Scientist: The target is the enterobacterial phosphocarrier protein NPr: MKTHEVIIRSEEGLHARPAADFVDKSISFTSKITLEKDGEIFNAKSITSVLSMGACKNDKIIIMADGADEAFAIADLTSLLNAVE

The starting binder is an antibody Fv, numbered sequentially along each chain: VH: EVQLQESGPSLVKPSQTLSLTCSVTGDSITSRNWSWIRKFPGNKLEYMGYISSIGGTGYHPSLKSRISITRDTSKNQYYLQLNSVTTEDTATYYCARFILDYWGQGTSVTVSS VL: DIVLTQSPATLSVTPGDSVSLSCRASQSIEDLLHWYQQKSHESPRLLIKYVFLLESGIPSRFSGSGSGTDFTLSINSVETEDFGMYFCQQLLGKIFTFGGGTKLEIK

Computed backbone of the complex, before any changes:
Amino acid sequence: MKTHEVIIRSEEGLHARPAADFVDKSISFTSKITLEKDGEIFNAKSITSVLSMGACKNDKIIIMADGADEAFAIADLTSLLNAVE
Amino acid sequence: EVQLQESGPSLVKPSQTLSLTCSVTGDSITSRNWSWIRKFPGNKLEYMGYISSIGGTGYHPSLKSRISITRDTSKNQYYLQLNSVTTEDTATYYCARFILDYWGQGTSVTVSS
Amino acid sequence: DIVLTQSPATLSVTPGDSVSLSCRASQSIEDLLHWYQQKSHESPRLLIKYVFLLESGIPSRFSGSGSGTDFTLSINSVETEDFGMYFCQQLLGKIFTFGGGTKLEIK
């Protein structure tokens, strides 16, 4: 299992289209991928779970990936969140 | 804008190998996973398999012994090879981005002697 | 394998009717279901992601609902351009699978 902390940079946070883009990327990996915010756990492969997290700009989240492609999943998902403008 | 285009033969003889090319523009094949899908006569869709952003593959179990998906990152192309074809492989073949949001226009392949 | 069963196989309607198309999964696929439209001589077109997220450019008369194993595509007031094939697709398994399709045709 591999984990990485990310600060949300998007002005809109992780809502609507950014959330759908994140879930699209998450599904492309075979690893189990979960998110943690404020001690709660969310399924990165479920759009309703990601939306319910309610992540806003400057929120800290932890990406957790467990599987054969976990390192690539962490790297790609982190890059996706950092490229948002 | 992402665009995909299939190319290859429209007629292949039984027992031969079907080889198709997907040319991708507007996106890098190393930034996404990419799929092959086919549509049989009678409107049945079959997901054949994918190649990942890092070059790993996954295949439909029924095709695993005779399918190969490869890529050439310098040409931004990926390929389908299906060995030992029969008339049951007659279909329209599509390439698509992994989550199937962008599709090629499809190429019709007939397997016939 | 995750089997998707679509019903009905054919749905004959008059433009202006409202319709519902069913997709049932052999096991829970949570919210990992897409809907596609395919008109004659065209490639499949993604309509709805993840049960209910309408793709850009898709008319608001299309909507999706459901979760787990039972899913519905609804078209409110069918228009003549809506006739064609509709497919559901699951994204939970390692290999995606499609439903057998529903043909929406003019009565």
């Amino acid at each position: 299992m591999k984990t990485h902390e990310v600060i949300i940079r998007s002005e809109e946070g992780l809502h609507a289209r950014p959330a759908a883009d994140f879930v699209d990327k998450s599904i492309s990996f075979t690893s189990k991928i979960t998110l943690e915010k404020d001690g709660e756990i969310f399924n990165a492969k479920s759009i309703t779970s990601v939306l319910s997290m309610g992540a806003c700009k400057n929120d800290k989240i932890i990406i957790m990936a467990d599987g054969a492609d976990e390192a690539f999943a962490i790297a790609d998902l982190t890059s996706l969140l950092n490229a948002v403008e | 804008e992402v665009q995909l285009q299939e190319s290859g033969p429209s007629l292949v003889k039984p027992s031969q190998t079907l080889s198709l090319t997907c040319s991708v523009t507007g996106d890098s094949i190393t930034s996404r996973n990419w799929s092959w899908i086919r549509k049989f006569p009678g409107n049945k869709l079959e997901y054949m398999g994918y190649i990942s952003s890092i070059g790993g593959t996954g295949y439909h179990p029924s095709l695993k012994s005779r399918i190969s998906i490869t890529r050439d990152t310098s040409k931004n192309q990926y390929y389908l090879q299906l060995n030992s074809v029969t008339t049951e492989d007659t279909a329209t073949y599509y390439c698509a981005r992994f989550i199937l949001d962008y599709w090629g226009q499809g190429t019709s392949v007939t397997v016939s002697s | 394998d995750i089997v998707l069963t679509q019903s009905p196989a054919t749905l004959s309607v008059t433009p202006g009717d409202s319709v519902s198309l069913s997709c049932r999964a052999s096991q829970s696929i949570e919210d990992l279901l897409h809907w596609y439209q395919q008109k004659s001589h065209e490639s499949p077109r993604l309509l709805i992601k993840y049960v209910f997220l309408l793709e850009s450019g898709i008319p608001s008369r299309f909507s999706g609902s459901g979760s787990g194993t039972d899913f519905t595509l609804s078209i409110n007031s069918v228009e003549t351009e809506d006739f064609g094939m509709y497919f559901c697709q699951q994204l939970l398994g390692k290999i995606f699978t499609f439903g057998g399709g529903t043909k929406l045709e003019i009565k």

How does it sit?

Colleague: Light CDR1 and CDR2 gather around target Ile47, while light Lys49 forms a salt bridge with target Asp24. The heavy loops reach target Asp24, Ser28 and Phe72. All structures, and the effects of all mutations, are inferred from computed predictions rather than measured.

Scientist: Heavy Tyr50 grazes target Thr30, and light Asp31 hydrogen-bonds to target Ser46, Ile47 and Thr48. Do heavy p.Tyr50Thr and light p.Asp31Phe together make the association less stable?

Colleague: Yes, predicted stability falls, and no reliable pose emerges. Phenylalanine cannot replace the aspartate's hydrogen bonds, though either mutation could contribute.

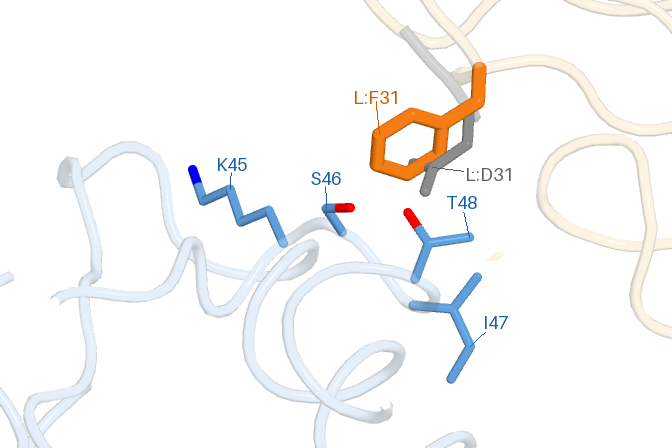
Light p.Asp31Phe overlaid on the baseline pose near target Ser46 to Thr48, with the old side chain gray, the new orange and the target blue. These views use one predicted model apiece and draw its polar contacts as dashes; the discussion ignores those that don't recur across predictions.

Scientist: Heavy Arg32, in CDR1, lies near target Lys25. What does p.Arg32Asn do to complex formation?

Colleague: It is predicted to favor it strongly, and this mutant becomes the baseline. Asn32 makes no lasting target contact, so the gain probably comes from removing repulsion between positive charges.

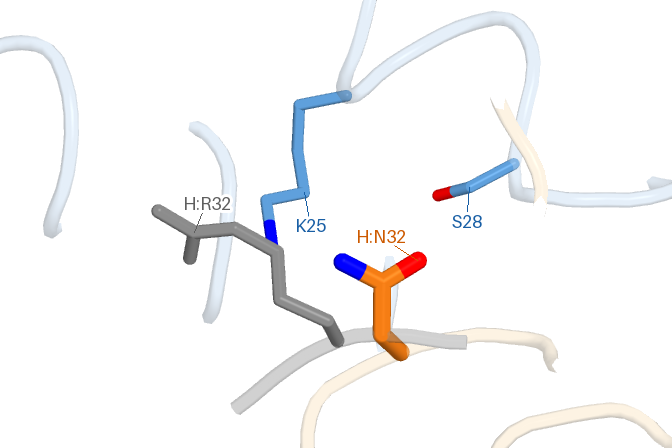
Heavy p.Arg32Asn with target Lys25 and Ser28.

Scientist: Light Asp31 now rests against target Ile47 and hydrogen-bonds to Thr48. If I order p.Asp31Ala, should I expect better or worse binding?

Colleague: Much worse, by prediction, with no dependable pose. Alanine lacks the carboxylate that accepts bonds from the target's backbone and hydroxyl, a likely anchor.

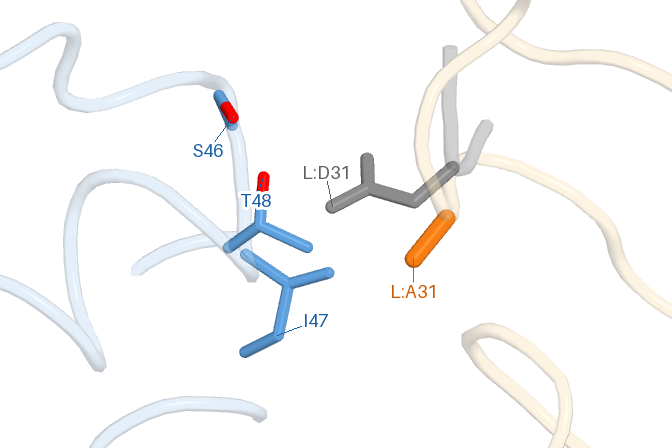
Light p.Asp31Ala with target Ser46, Ile47 and Thr48.

Scientist: Heavy Ile54 in CDR2 touches target Phe72, and heavy Ile99 in CDR3 touches target Asp24. Do p.Ile54Ala and p.Ile99Thr together leave affinity intact?

Colleague: Predicted affinity actually rises, and both join the baseline. Ala54 still meets Phe72, while Thr99 keeps Asp24 and adds target Ile27. A more polar neighbor may suit the aspartate, but the two contributions can't be separated.

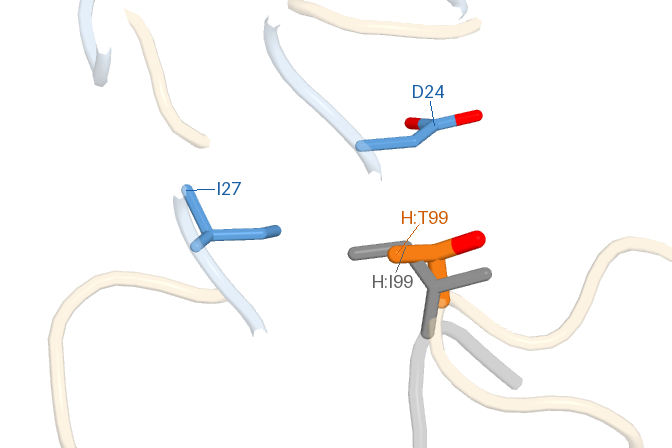
Heavy p.Ile99Thr with target Asp24 and Ile27.

Scientist: Light Tyr50, in CDR2, lies against target Val23, Asp24, Ile27 and Ile47, and hydrogen-bonds to Asp24. How does p.Tyr50Trp alter the interaction?

Colleague: The predicted interaction is greatly diminished, without a trustworthy pose. Tryptophan is bulkier and lacks the hydroxyl, so it probably can't reproduce tyrosine's fit and bonding.

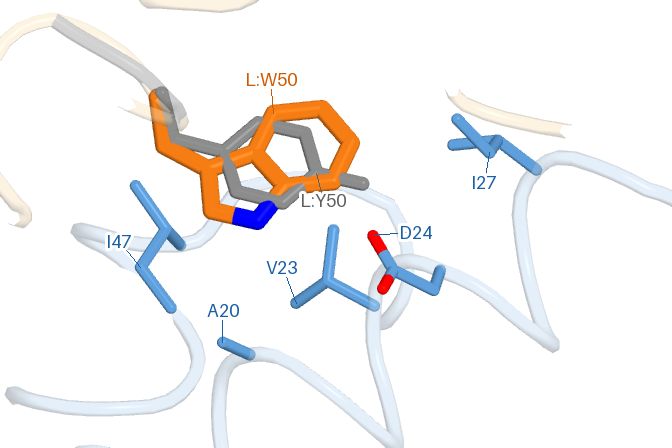
Light p.Tyr50Trp overlaid on the baseline pose near target Val23, Asp24, Ile27 and Ile47.

Scientist: Light Leu53 in CDR2 contacts target Ala20 and Ile47, and light Leu91 in CDR3 contacts target Ile27. Is the mutant with p.Leu53Gln and p.Leu91Gln tighter or looser than the baseline?

Colleague: Far looser in the prediction, and its placement is uncertain. Both put polar amides against hydrophobic surface, so either could be responsible.

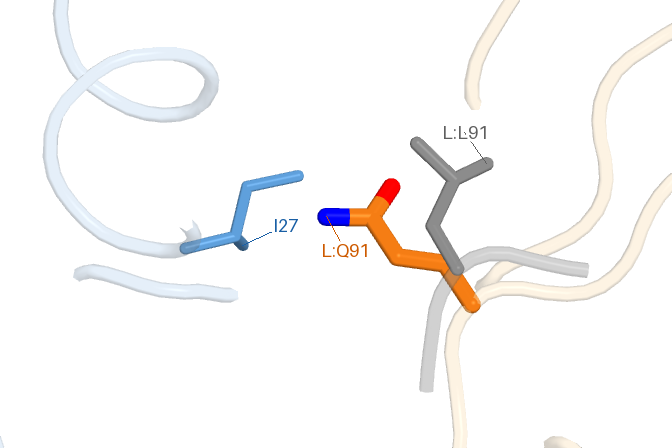
Light p.Leu91Gln overlaid on the baseline pose near target Ile27.

Scientist: Light Tyr50 and Leu53 both lean on target Ile47. Does combining p.Tyr50Met and p.Leu53Asp destabilize the association?

Colleague: Yes, predicted stability drops sharply, leaving no reliable pose. Methionine gives up the ring and hydroxyl, and aspartate brings charge to a nonpolar patch. Both are plausible causes.

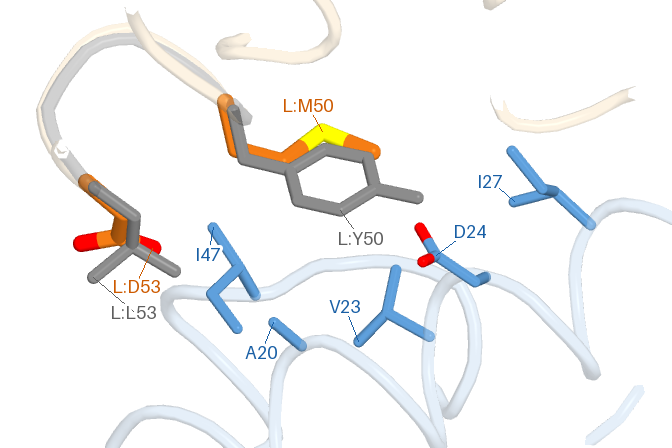
Light p.Tyr50Met and p.Leu53Asp overlaid on the baseline pose near target Ala20, Asp24 and Ile47.

Scientist: Light Leu32, in CDR1, only brushes target Ile27 and Lys45. What do you predict for complex formation with p.Leu32Met?

Colleague: It is predicted to be disfavored. Met32 reaches target Val23, Lys45, Ser46 and Ile47, but the pose shifts. Light Glu30 gains a hydrogen bond to target Ser46 while light Asp31 loses its own. Disturbing that anchor may outweigh the added packing.

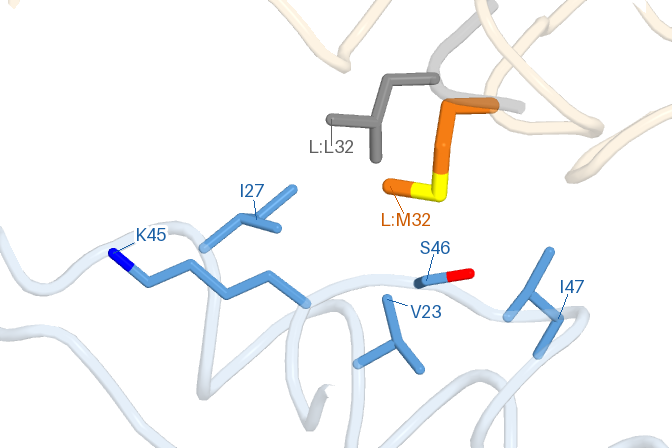
Light p.Leu32Met with target Val23, Ile27 and Lys45 to Ile47.

Scientist: Heavy Asn33 in CDR1 hydrogen-bonds to the backbone of target Ser28, and heavy Phe98 in CDR3 covers target Ile27 and Ser28. Would ordering p.Asn33Ser with p.Phe98Tyr get me better or worse binding?

Colleague: Predicted binding is worse. The shorter Ser33 loses the bond, and both Tyr98 and light Tyr50 lose contact with Ile27. A new bond from light Lys94 to the target's Ser28 backbone apparently doesn't compensate. Neither mutation can be singled out.

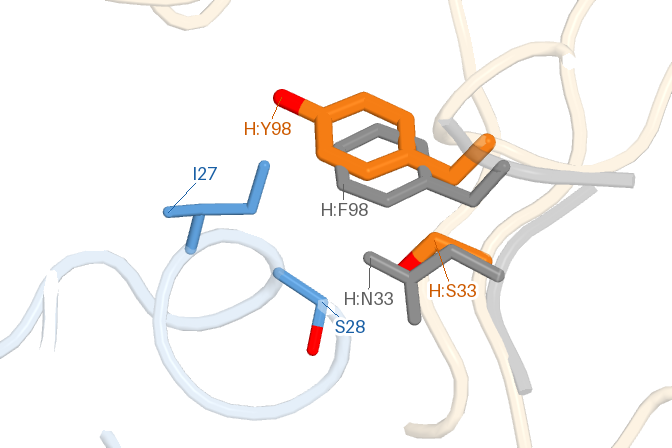
Heavy p.Phe98Tyr and p.Asn33Ser with target Ile27 and Ser28.

Scientist: Back to light Tyr50, bonded to target Asp24, and light Leu53, against target Ala20 and Ile47. Does affinity survive p.Tyr50Phe with p.Leu53Val?

Colleague: No, computed affinity drops steeply, and no convincing pose forms. The lost hydroxyl, valine's shorter reach, or both could explain it.

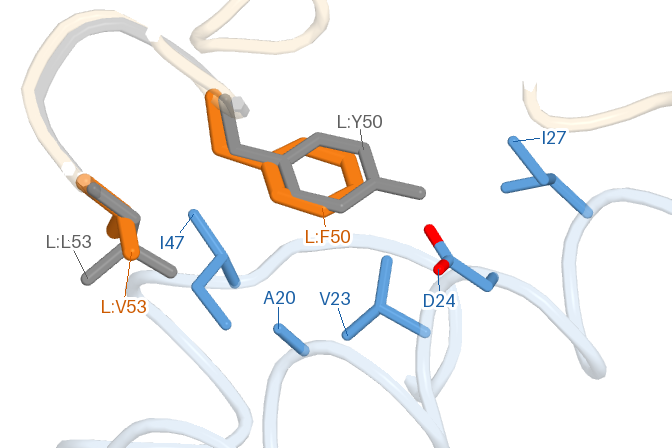
Light p.Tyr50Phe and p.Leu53Val overlaid on the baseline pose near target Ala20, Asp24 and Ile47.

Scientist: How does light p.Leu53Ala alone, at that contact with target Ala20 and Ile47, alter the interaction?

Colleague: It greatly weakens the modelled interaction, and the pose becomes unreliable. This isolates position 53, suggesting that leucine's hydrophobic bulk matters, which fits the glutamine, aspartate and valine mutants too.

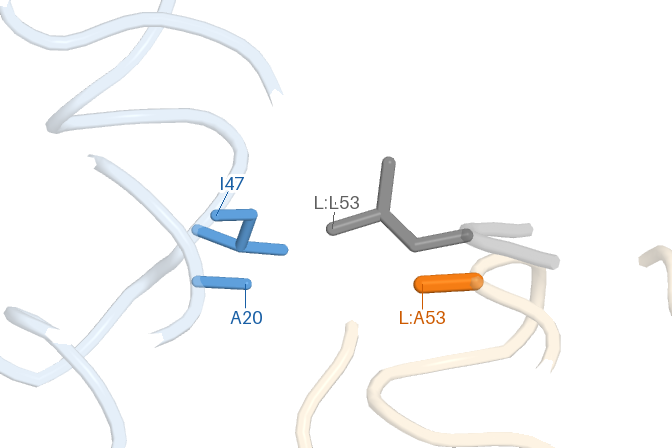
Light p.Leu53Ala with target Ala20 and Ile47.

Scientist: In this baseline, light Asp31 bonds to target Ser46, Ile47 and Thr48. Is p.Asp31Pro tighter or looser?

Colleague: It is expected to be much looser, with no dependable placement. Like alanine and phenylalanine, proline offers no side-chain acceptor, and it may also distort the loop.

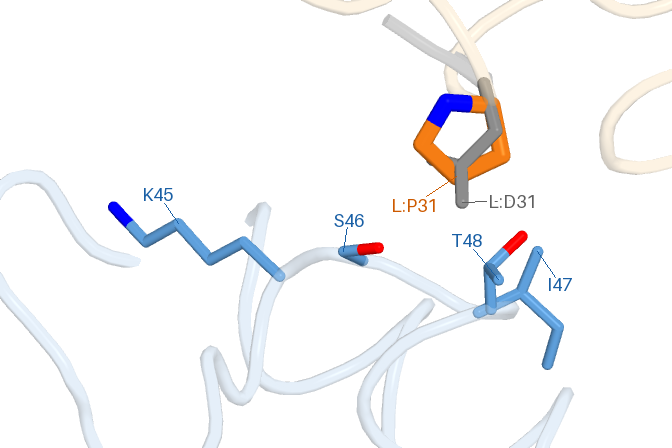
Light p.Asp31Pro overlaid on the baseline pose near target Lys45 to Thr48.

Scientist: Heavy Phe98 rests on target Ile27 and Ser28. Does p.Phe98Lys make the association less stable?

Colleague: Yes, far less stable by prediction, with no trustworthy pose. A flexible, charged chain is probably a poor substitute for a flat, nonpolar ring there.

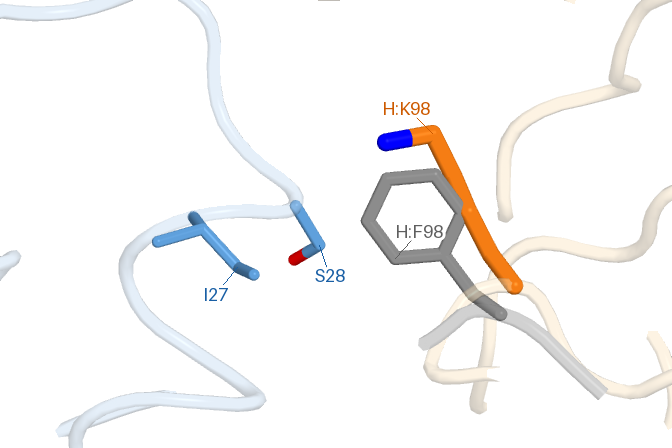
Heavy p.Phe98Lys overlaid on the baseline pose near target Ile27 and Ser28.

Scientist: Light Phe52, in CDR2, sits against target Ile47 and Leu51. What happens to complex formation with p.Phe52Tyr?

Colleague: It is predicted to be strongly disfavored, and the pose is uncertain. The added hydroxyl may be crowded or left without a partner, though the contacts don't settle why.

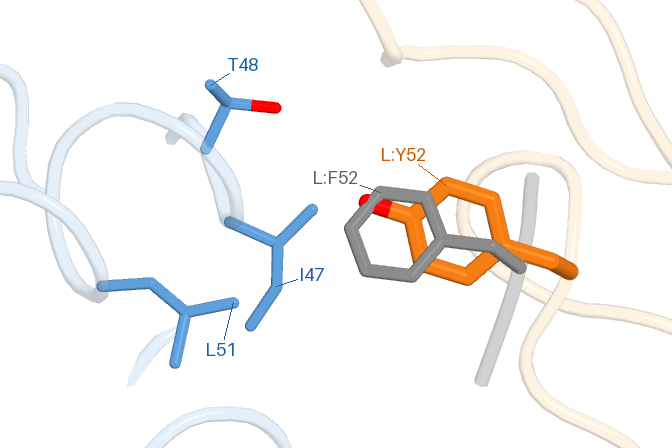
Light p.Phe52Tyr with target Ile47, Thr48 and Leu51.

Scientist: Suppose I order heavy p.Phe98Leu, replacing the ring over target Ile27 and Ser28. Better or worse binding?

Colleague: Predicted binding is far worse, with no reliable pose. Leucine is nonpolar, so hydrophobicity alone seems insufficient. Together with the lysine and tyrosine mutants, this points to phenylalanine's particular shape.

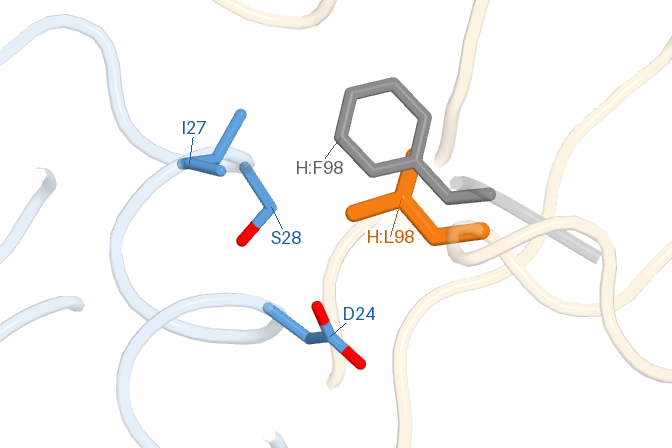
Heavy p.Phe98Leu with target Asp24, Ile27 and Ser28.

Scientist: Light Lys94, in CDR3, touches target Thr30. Does p.Lys94His leave affinity intact?

Colleague: Computed affinity increases, making this the baseline. His94 packs against target Phe29 and Thr30 and hydrogen-bonds to the backbone of target Ile27 and Phe29. Its compact polar ring probably suits the backbone where the helix gives way to a loop.

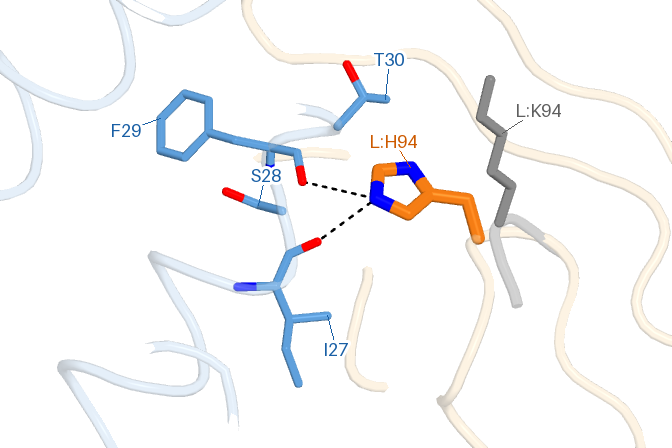
Light p.Lys94His with target Ile27 to Thr30.

Scientist: Which design is best overall?

Colleague: That one, with heavy p.Arg32Asn, p.Ile54Ala and p.Ile99Thr and light p.Lys94His. It has a confident modelled interface and is predicted to bind far better than the start: VH: EVQLQESGPSLVKPSQTLSLTCSVTGDSITSNNWSWIRKFPGNKLEYMGYISSAGGTGYHPSLKSRISITRDTSKNQYYLQLNSVTTEDTATYYCARFTLDYWGQGTSVTVSS VL: DIVLTQSPATLSVTPGDSVSLSCRASQSIEDLLHWYQQKSHESPRLLIKYVFLLESGIPSRFSGSGSGTDFTLSINSVETEDFGMYFCQQLLGHIFTFGGGTKLEIK

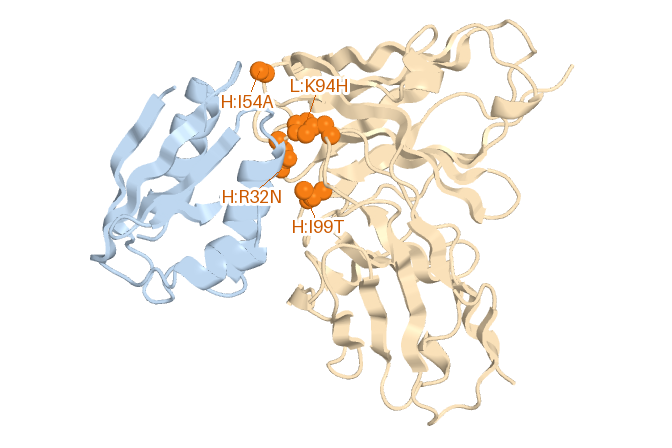
The final complex, with the target pale blue, the binder pale orange and the changed side chains as orange spheres.

Scientist: So what does this target want from a binder?

Colleague: The predictions favor aspartate at light 31 to accept hydrogen bonds from target Ser46 to Thr48, and hydrophobic packing around target Ile47 from light Tyr50, Phe52 and Leu53. Target Asp24 takes a hydrogen bond from that tyrosine and a salt bridge from light Lys49. Around target Ile27 to Thr30, they favor heavy Phe98 for packing and light His94 for backbone bonds, with heavy Asn33 supplying another. Heavy Ala54 and Thr99 are favored as a pair.

They disfavor positive charge facing target Lys25, a shorter side chain at light 53, and added packing that shifts the pose. Even similar side chains fare poorly at light 50, light 52 and heavy 98.